# Substitutions in a nanobody against a Hymenobacter DUF2695 protein

The target was a DUF2695 domain-containing protein from Hymenobacter.

Target sequence: MLAATEHPRRPTLSPLLRQPQRAALLANLPLTTEQLAELFDYLDQRLSTHSCDDTLGHTRCFAAAQGVAFEPLRQFLSRHGGRCDCAVRAKVQEQYAGIL

Starting nanobody, numbered sequentially along the chain: EVQLVESGGGLVQTGDSLRLSCAASGSISLDNIMAWFRQAPGKQRELVARVRNTDKVRYADFAKVRFTISRDTAKQTVYLQMSSLRPEDTAVYYCAVTYGKDAYWGQGTQVTVSS

Structure prediction before any mutation:
Amino acid sequence: MLAATEHPRRPTLSPLLRQPQRAALLANLPLTTEQLAELFDYLDQRLSTHSCDDTLGHTRCFAAAQGVAFEPLRQFLSRHGGRCDCAVRAKVQEQYAGIL
Amino acid sequence: EVQLVESGGGLVQTGDSLRLSCAASGSISLDNIMAWFRQAPGKQRELVARVRNTDKVRYADFAKVRFTISRDTAKQTVYLQMSSLRPEDTAVYYCAVTYGKDAYWGQGTQVTVSS
């Protein structure tokens, strides 16, 4: 045992997701993958000058300007841990890293 | 608060071209999204096109070939160049912009395309 645990110190597969996990992350998106990547970039810029108020205010605004229905997007983000704008950037973006 | 003023609508013939303009008051940055929507009688409002910065452009499928969105950052203005207009393009066209945590809408400009 290299350590007191059996957990890998750095998963050798972290740069690439297995095909079933990748397919699951891309299934049933409420917007295109390009729009999702743009949402993350948009939030990054908005949050650099506006603090998060524990709502999806910037995300709602983004959806409105894209013609994306907000409630399906909210439900999708919530399922991935994104219940506010900063959590979308911190948690949801992390899950989609390397895929978009 | 941002105010949006659309212009350029009117009555045209099938096959004509038309350029819509939307000027924004207030200080708008490039990362704000400016967009065109349209609403035909009895239908839901639908996205036509939007731009973020000067080069992140997206079109609805019906608009990809015939319409072009562009942005003049110095004038804080977004344009919609519409060509090969058809009767089904008849609608009120609305401009929208993201600003802070809100989306702002203009009052709309009527485009009517006759046979």

All structures and binding changes described here were predicted by computer, and none was measured.

## Y99N/K101R

The first variant, Y99N/K101R in the binder's CDR3, was predicted to bind worse than the starting design. It replaced an aromatic ring with a small amide and exchanged one positive side chain for another. Neither sequence could be placed reliably on the target, so contacts offered no explanation. The starting design remained the current lead.

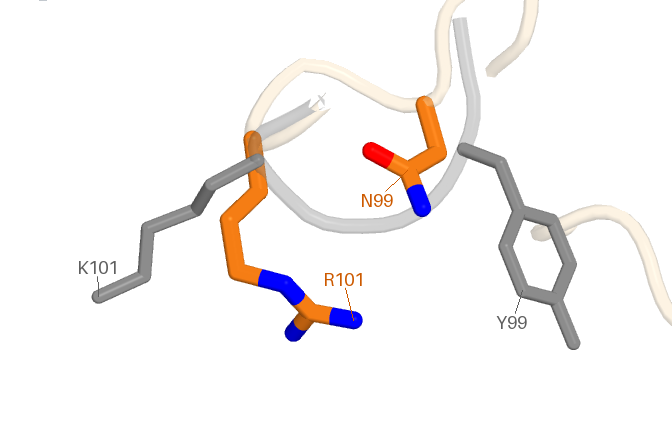
Y99N/K101R, with the old binder overlaid on the new pose and no target residue near enough to draw; close-ups show old side chains in gray, new ones in orange and target residues in blue. Each close-up shows one of several predicted models, with close polar atoms joined by dashes; the text follows the consensus of the predictions, so the two can differ.

## S29D

With S29D in CDR1, predicted affinity was lower. The substitution added a negative charge, but the binding geometry was uncertain both before and after, leaving the cause unknown. It was discarded.

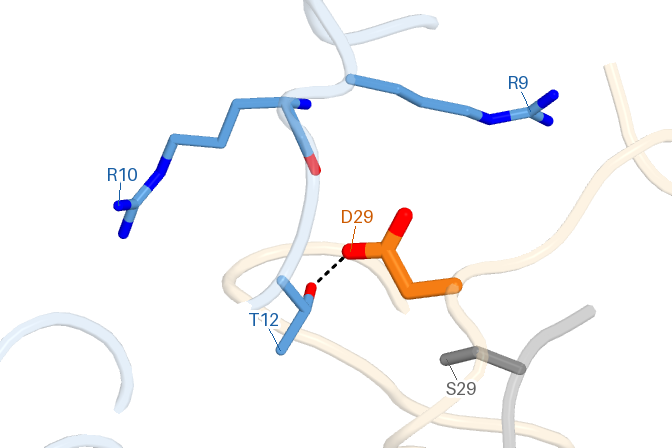
S29D near target R9, R10 and T12, with the old binder overlaid on the new pose.

## N32D

N32D, also in CDR1, was predicted to stabilize the complex greatly. A well-defined pose emerged, in which binder D32 formed a salt bridge with R46 on a target helix. Aspartate is about the size of asparagine but negatively charged, so pairing with the arginine probably helped anchor the loop. This variant became the current lead.

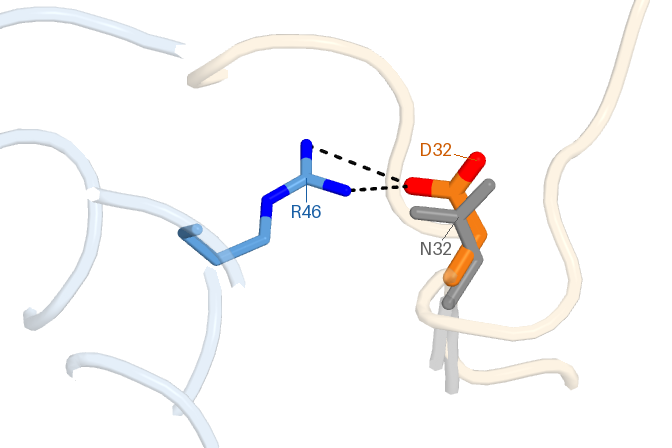
N32D beside target R46.

## R52H/Y99W

The R52H/Y99W variant was predicted to bind far worse than the current lead. In CDR2, binder R52 had made a salt bridge with target D41, hydrogen-bonded to the D41 backbone and to Q45, and rested against D41 and Y42. Binder Y99 had only grazed target R46. Histidine is shorter than arginine and mostly neutral, making it a plausible culprit, but the variant had no reliable pose and the bulkier tryptophan may have contributed.

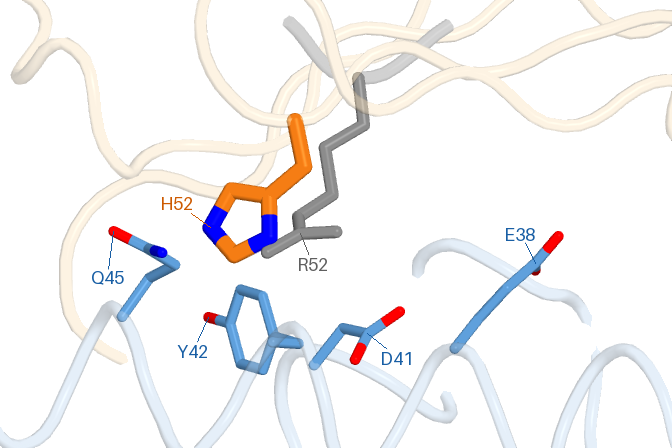
R52H with target E38, D41, Y42 and Q45.

## D32R

Reversing the CDR1 charge with D32R made predicted affinity much lower. The aspartate had paired with target R46, whereas an arginine would be expected to repel it. The pose became uncertain, supporting the idea that this pairing helped orient the binder.

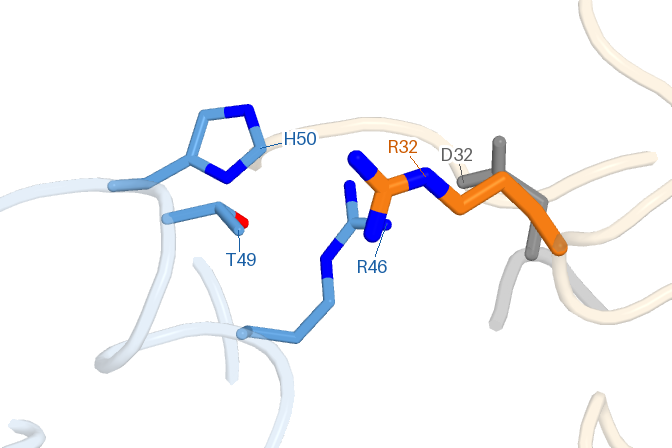
D32R overlaid on the earlier pose, near target R46, T49 and H50.

## R50I

R50I in CDR2 was predicted to destabilize the complex severely. Binder R50 had formed a salt bridge with target E38 while hydrogen-bonding to Q66 and lying against it. Isoleucine's short hydrocarbon side chain can make neither polar interaction, which probably explains why no dependable pose remained.

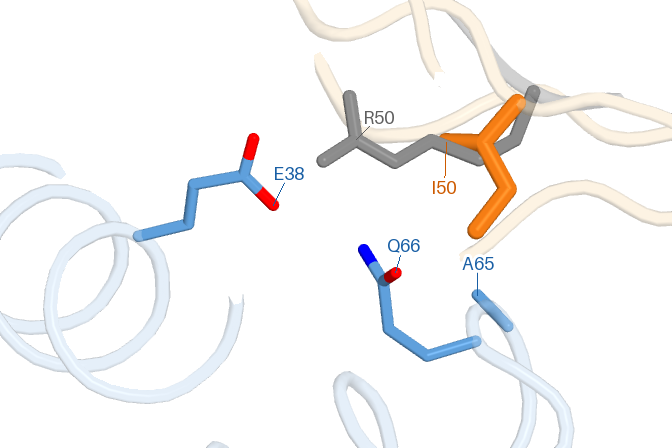
R50I overlaid on the earlier pose, near target E38, A65 and Q66.

## N53F

Predicted affinity was also far lower with N53F in CDR2. Binder N53 had merely brushed target Q45, so lost contacts hardly accounted for the result or for the poorly defined pose. A large hydrophobic ring may have fitted badly at this polar edge, or disturbed the loop.

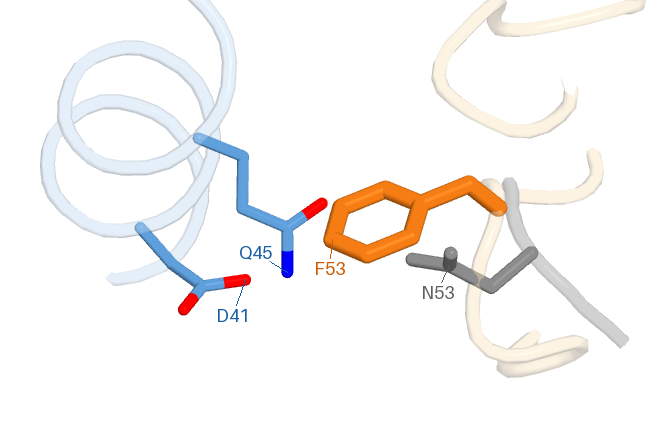
N53F overlaid on the earlier pose, near target D41 and Q45.

## K56R/A103F

K56R/A103F was predicted to bind better. In CDR2, R56 preserved the lysine's salt bridge with target D41. In CDR3, A103 had made only glancing contact with target C61 and A64, whereas F103 lay against A64 and A65. Elsewhere, binder L47 took over from R50 in packing against target Q66.

Alanines leave a shallow nonpolar surface on a helix, which a phenyl ring can cover well. That offered a likely explanation, although neither substitution was tested alone. Both joined N32D in the current lead.

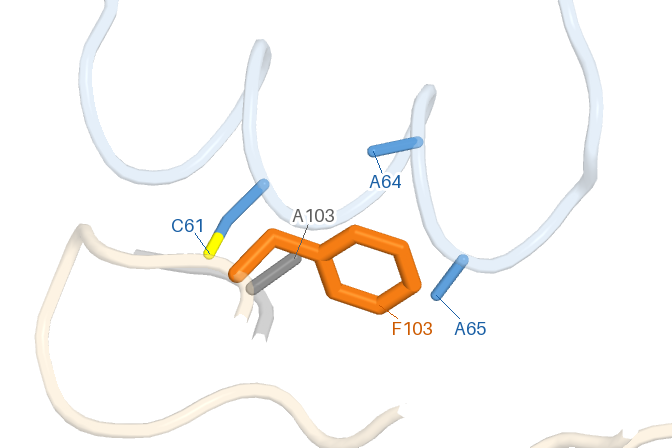
A103F with target C61, A64 and A65.

## D32W

The D32W variant had much lower predicted affinity than the current lead. Tryptophan can stack against arginine, but it lacks the charge with which binder D32 had engaged target R46. No reliable pose was found, suggesting that a large ring could not stand in for the small acid.

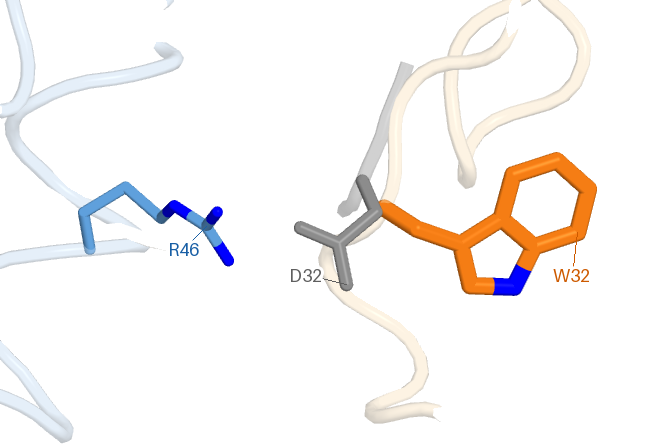
D32W overlaid on the earlier pose, near target R46.

## D32W/R56Y

Combining the substitutions D32W/R56Y was predicted to destabilize the complex greatly. They removed the charges that had paired with target R46 and D41, respectively, and the placement was again uncertain. Because D32W was already so damaging alone, this variant said little about tyrosine at binder position 56.

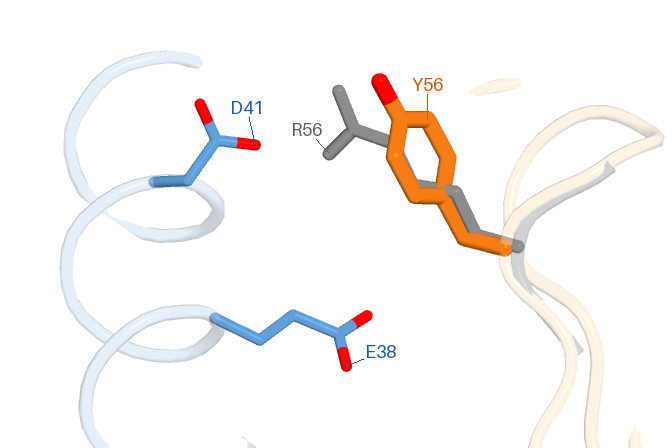
R56Y overlaid on the earlier pose, near target E38 and D41.

## D31S/R56P

D31S/R56P was predicted to bind far worse. In CDR1, S31 kept the aspartate's contact with target Q45 and added a hydrogen bond to R46. In CDR2, P56 lost the salt bridge with target D41 and found no lasting partner. Binder R52 also stopped packing against D41, although binder R52 and N53 gained hydrogen bonds to target Q45 and binder K101 met target D53.

The new contacts evidently did not compensate. The lost charge or proline's backbone constraint may have been responsible, but the serine could not be ruled out.

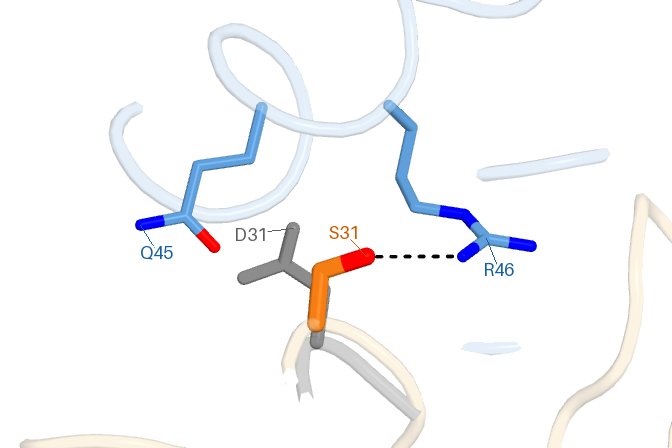
D31S with target Q45 and R46.

## R52V/Y99D

With R52V/Y99D, predicted affinity was far lower. In the current lead, binder R52 bridged target E38 and D41 and lay against D41 and Y42. Valine has neither the reach nor the charge to do this. Binder Y99 had been marginal to target R46, and any attraction from the new aspartate was not enough to preserve a defined pose. Their separate effects remained unknown.

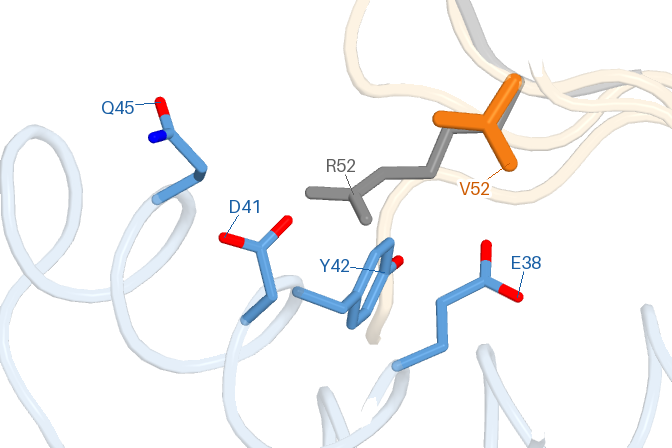
R52V overlaid on the earlier pose, near target E38, D41, Y42 and Q45.

## I33L/T98A

The I33L/T98A pair was predicted to destabilize the complex severely. In CDR1, I33 had nestled against target Y42, F62 and A65, while T98 in CDR3 had touched target C61. Leucine moves the side-chain branch point, and alanine gives up a methyl and a hydroxyl. The pose became unreliable, suggesting that at least one site depended on a close fit.

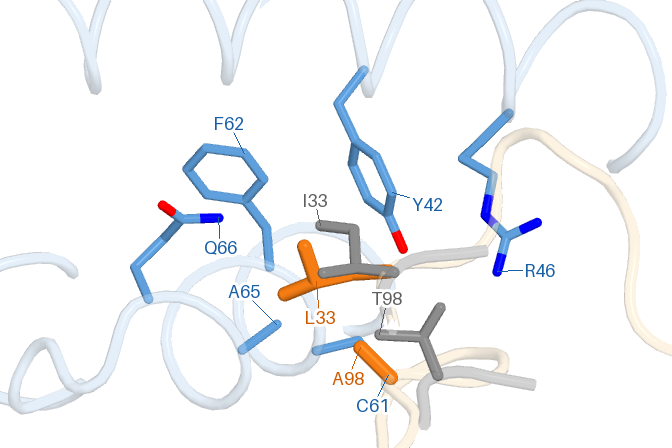
I33L/T98A overlaid on the earlier pose, near target Y42, R46, C61, F62, A65 and Q66.

## Y99F/F103D

Y99F/F103D, both in CDR3, gave a much lower predicted affinity. The first substitution only removed a hydroxyl from a residue at the fringe of target R46. The second put a charge where a ring had covered target A64 and A65. That mismatch was the likelier cause, though the paired changes and unresolved pose prevented a firm assignment.

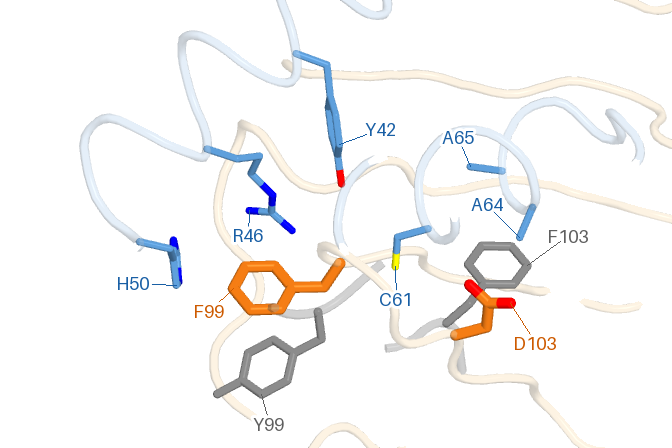
Y99F/F103D overlaid on the earlier pose, near target Y42, R46, H50, C61, A64 and A65.

## R52N/R58H

The CDR2 variant R52N/R58H was predicted to bind much worse. Asparagine could not reproduce the salt bridges from binder R52 to target E38 and D41, and histidine shortened a side chain that had rested on target Q35. Either change could have contributed to the loss of a trustworthy pose.

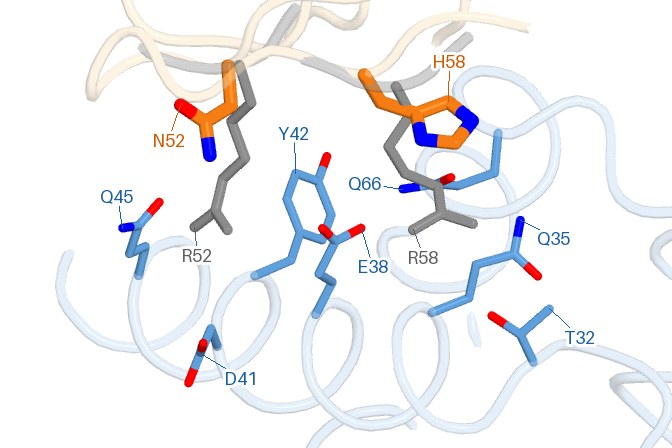
R52N/R58H with target T32, Q35, E38, D41, Y42, Q45 and Q66.

## R52H/G100S

For R52H/G100S, predicted affinity was again far lower. Binder H52 still touched target Y42 and hydrogen-bonded to Q45, but the salt bridges to E38 and D41 were gone. In CDR3, S100 retained the glycine's backbone hydrogen bond to target R46. The visible loss therefore pointed to position 52, consistent with every earlier replacement there, although that arginine was never changed alone.

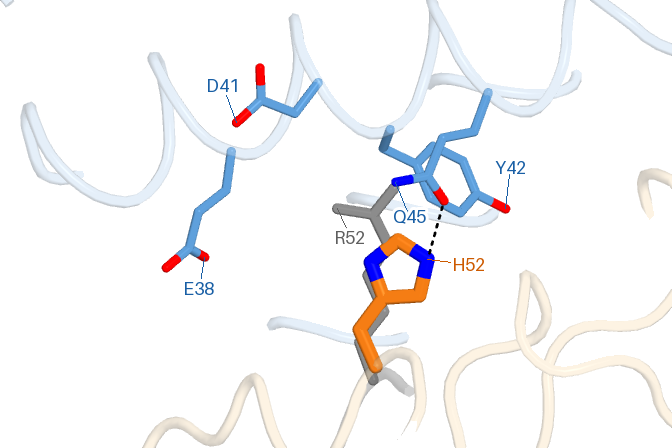
R52H with target E38, D41, Y42 and Q45.

## D31N

D31N in CDR1 was predicted to stabilize the complex. Binder D31 had lain against target Q45. The asparagine kept that contact, added packing against Y42 and hydrogen-bonded to the Y42 backbone. Unlike a carboxylate, an amide can donate a hydrogen bond, and removing a negative charge near the target's acidic helix face may also have helped.

Nearby contacts adjusted as well. Binder R52 settled against target E38, T98 gained a hydrogen bond to target R46, and the G100 backbone switched its hydrogen bond from target R46 to H58. The substitution was retained.

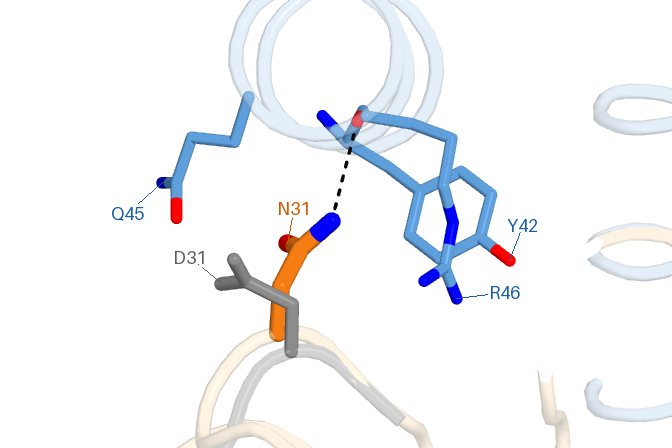
D31N with target Y42, Q45 and R46.

## The design with D31N/N32D/K56R/A103F

The best design carried D31N/N32D/K56R/A103F. It had a confidently modelled interface and was predicted to bind far better than the starting nanobody.

Final sequence: EVQLVESGGGLVQTGDSLRLSCAASGSISLNDIMAWFRQAPGKQRELVARVRNTDRVRYADFAKVRFTISRDTAKQTVYLQMSSLRPEDTAVYYCAVTYGKDFYWGQGTQVTVSS

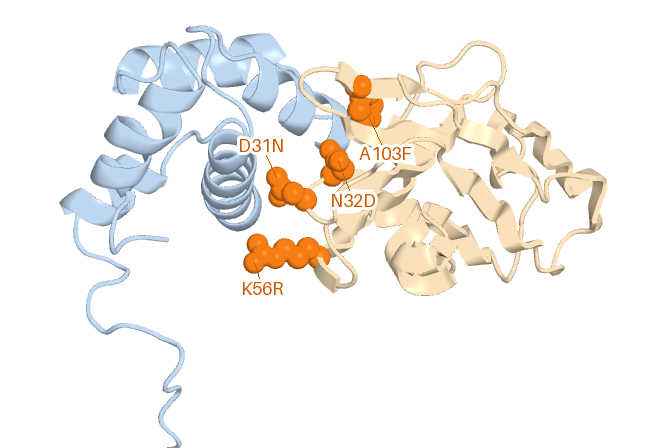
The whole final complex, with the target in pale blue, the binder in pale orange and side chains that differ from the start as orange spheres.

## What the predictions favored for this target

The predictions favored complementary charges along the target helix bearing E38, D41 and R46. Target R46 called for a small acid at binder position 32, and neither arginine nor tryptophan served. Target E38 and D41 were matched by long, positive side chains at binder positions 50, 52 and 56. Arginine at 50 had direct support from a single substitution, while the evidence for 52 and 56 came from paired changes. At binder position 31, a neutral amide was preferred to an acid beside target Y42 and Q45.

The neighboring surface appeared to suit close nonpolar packing, with binder I33 against target Y42, F62 and A65, and binder F103 over target A64 and A65. Binder T98 supplied both packing against target C61 and a hydrogen bond to R46. Around this center, binder K101 paired with target D53, binder R58 met target T32 and Q35, and framework residues F37 and L47 touched target G67 and Q66.

The changes to avoid, on these predictions, were removing the charged anchors and placing a bulky ring at binder position 53. Less certainly, the predictions also disfavored proline at 56, an acid at 103, and reshaping positions 33 and 98 together.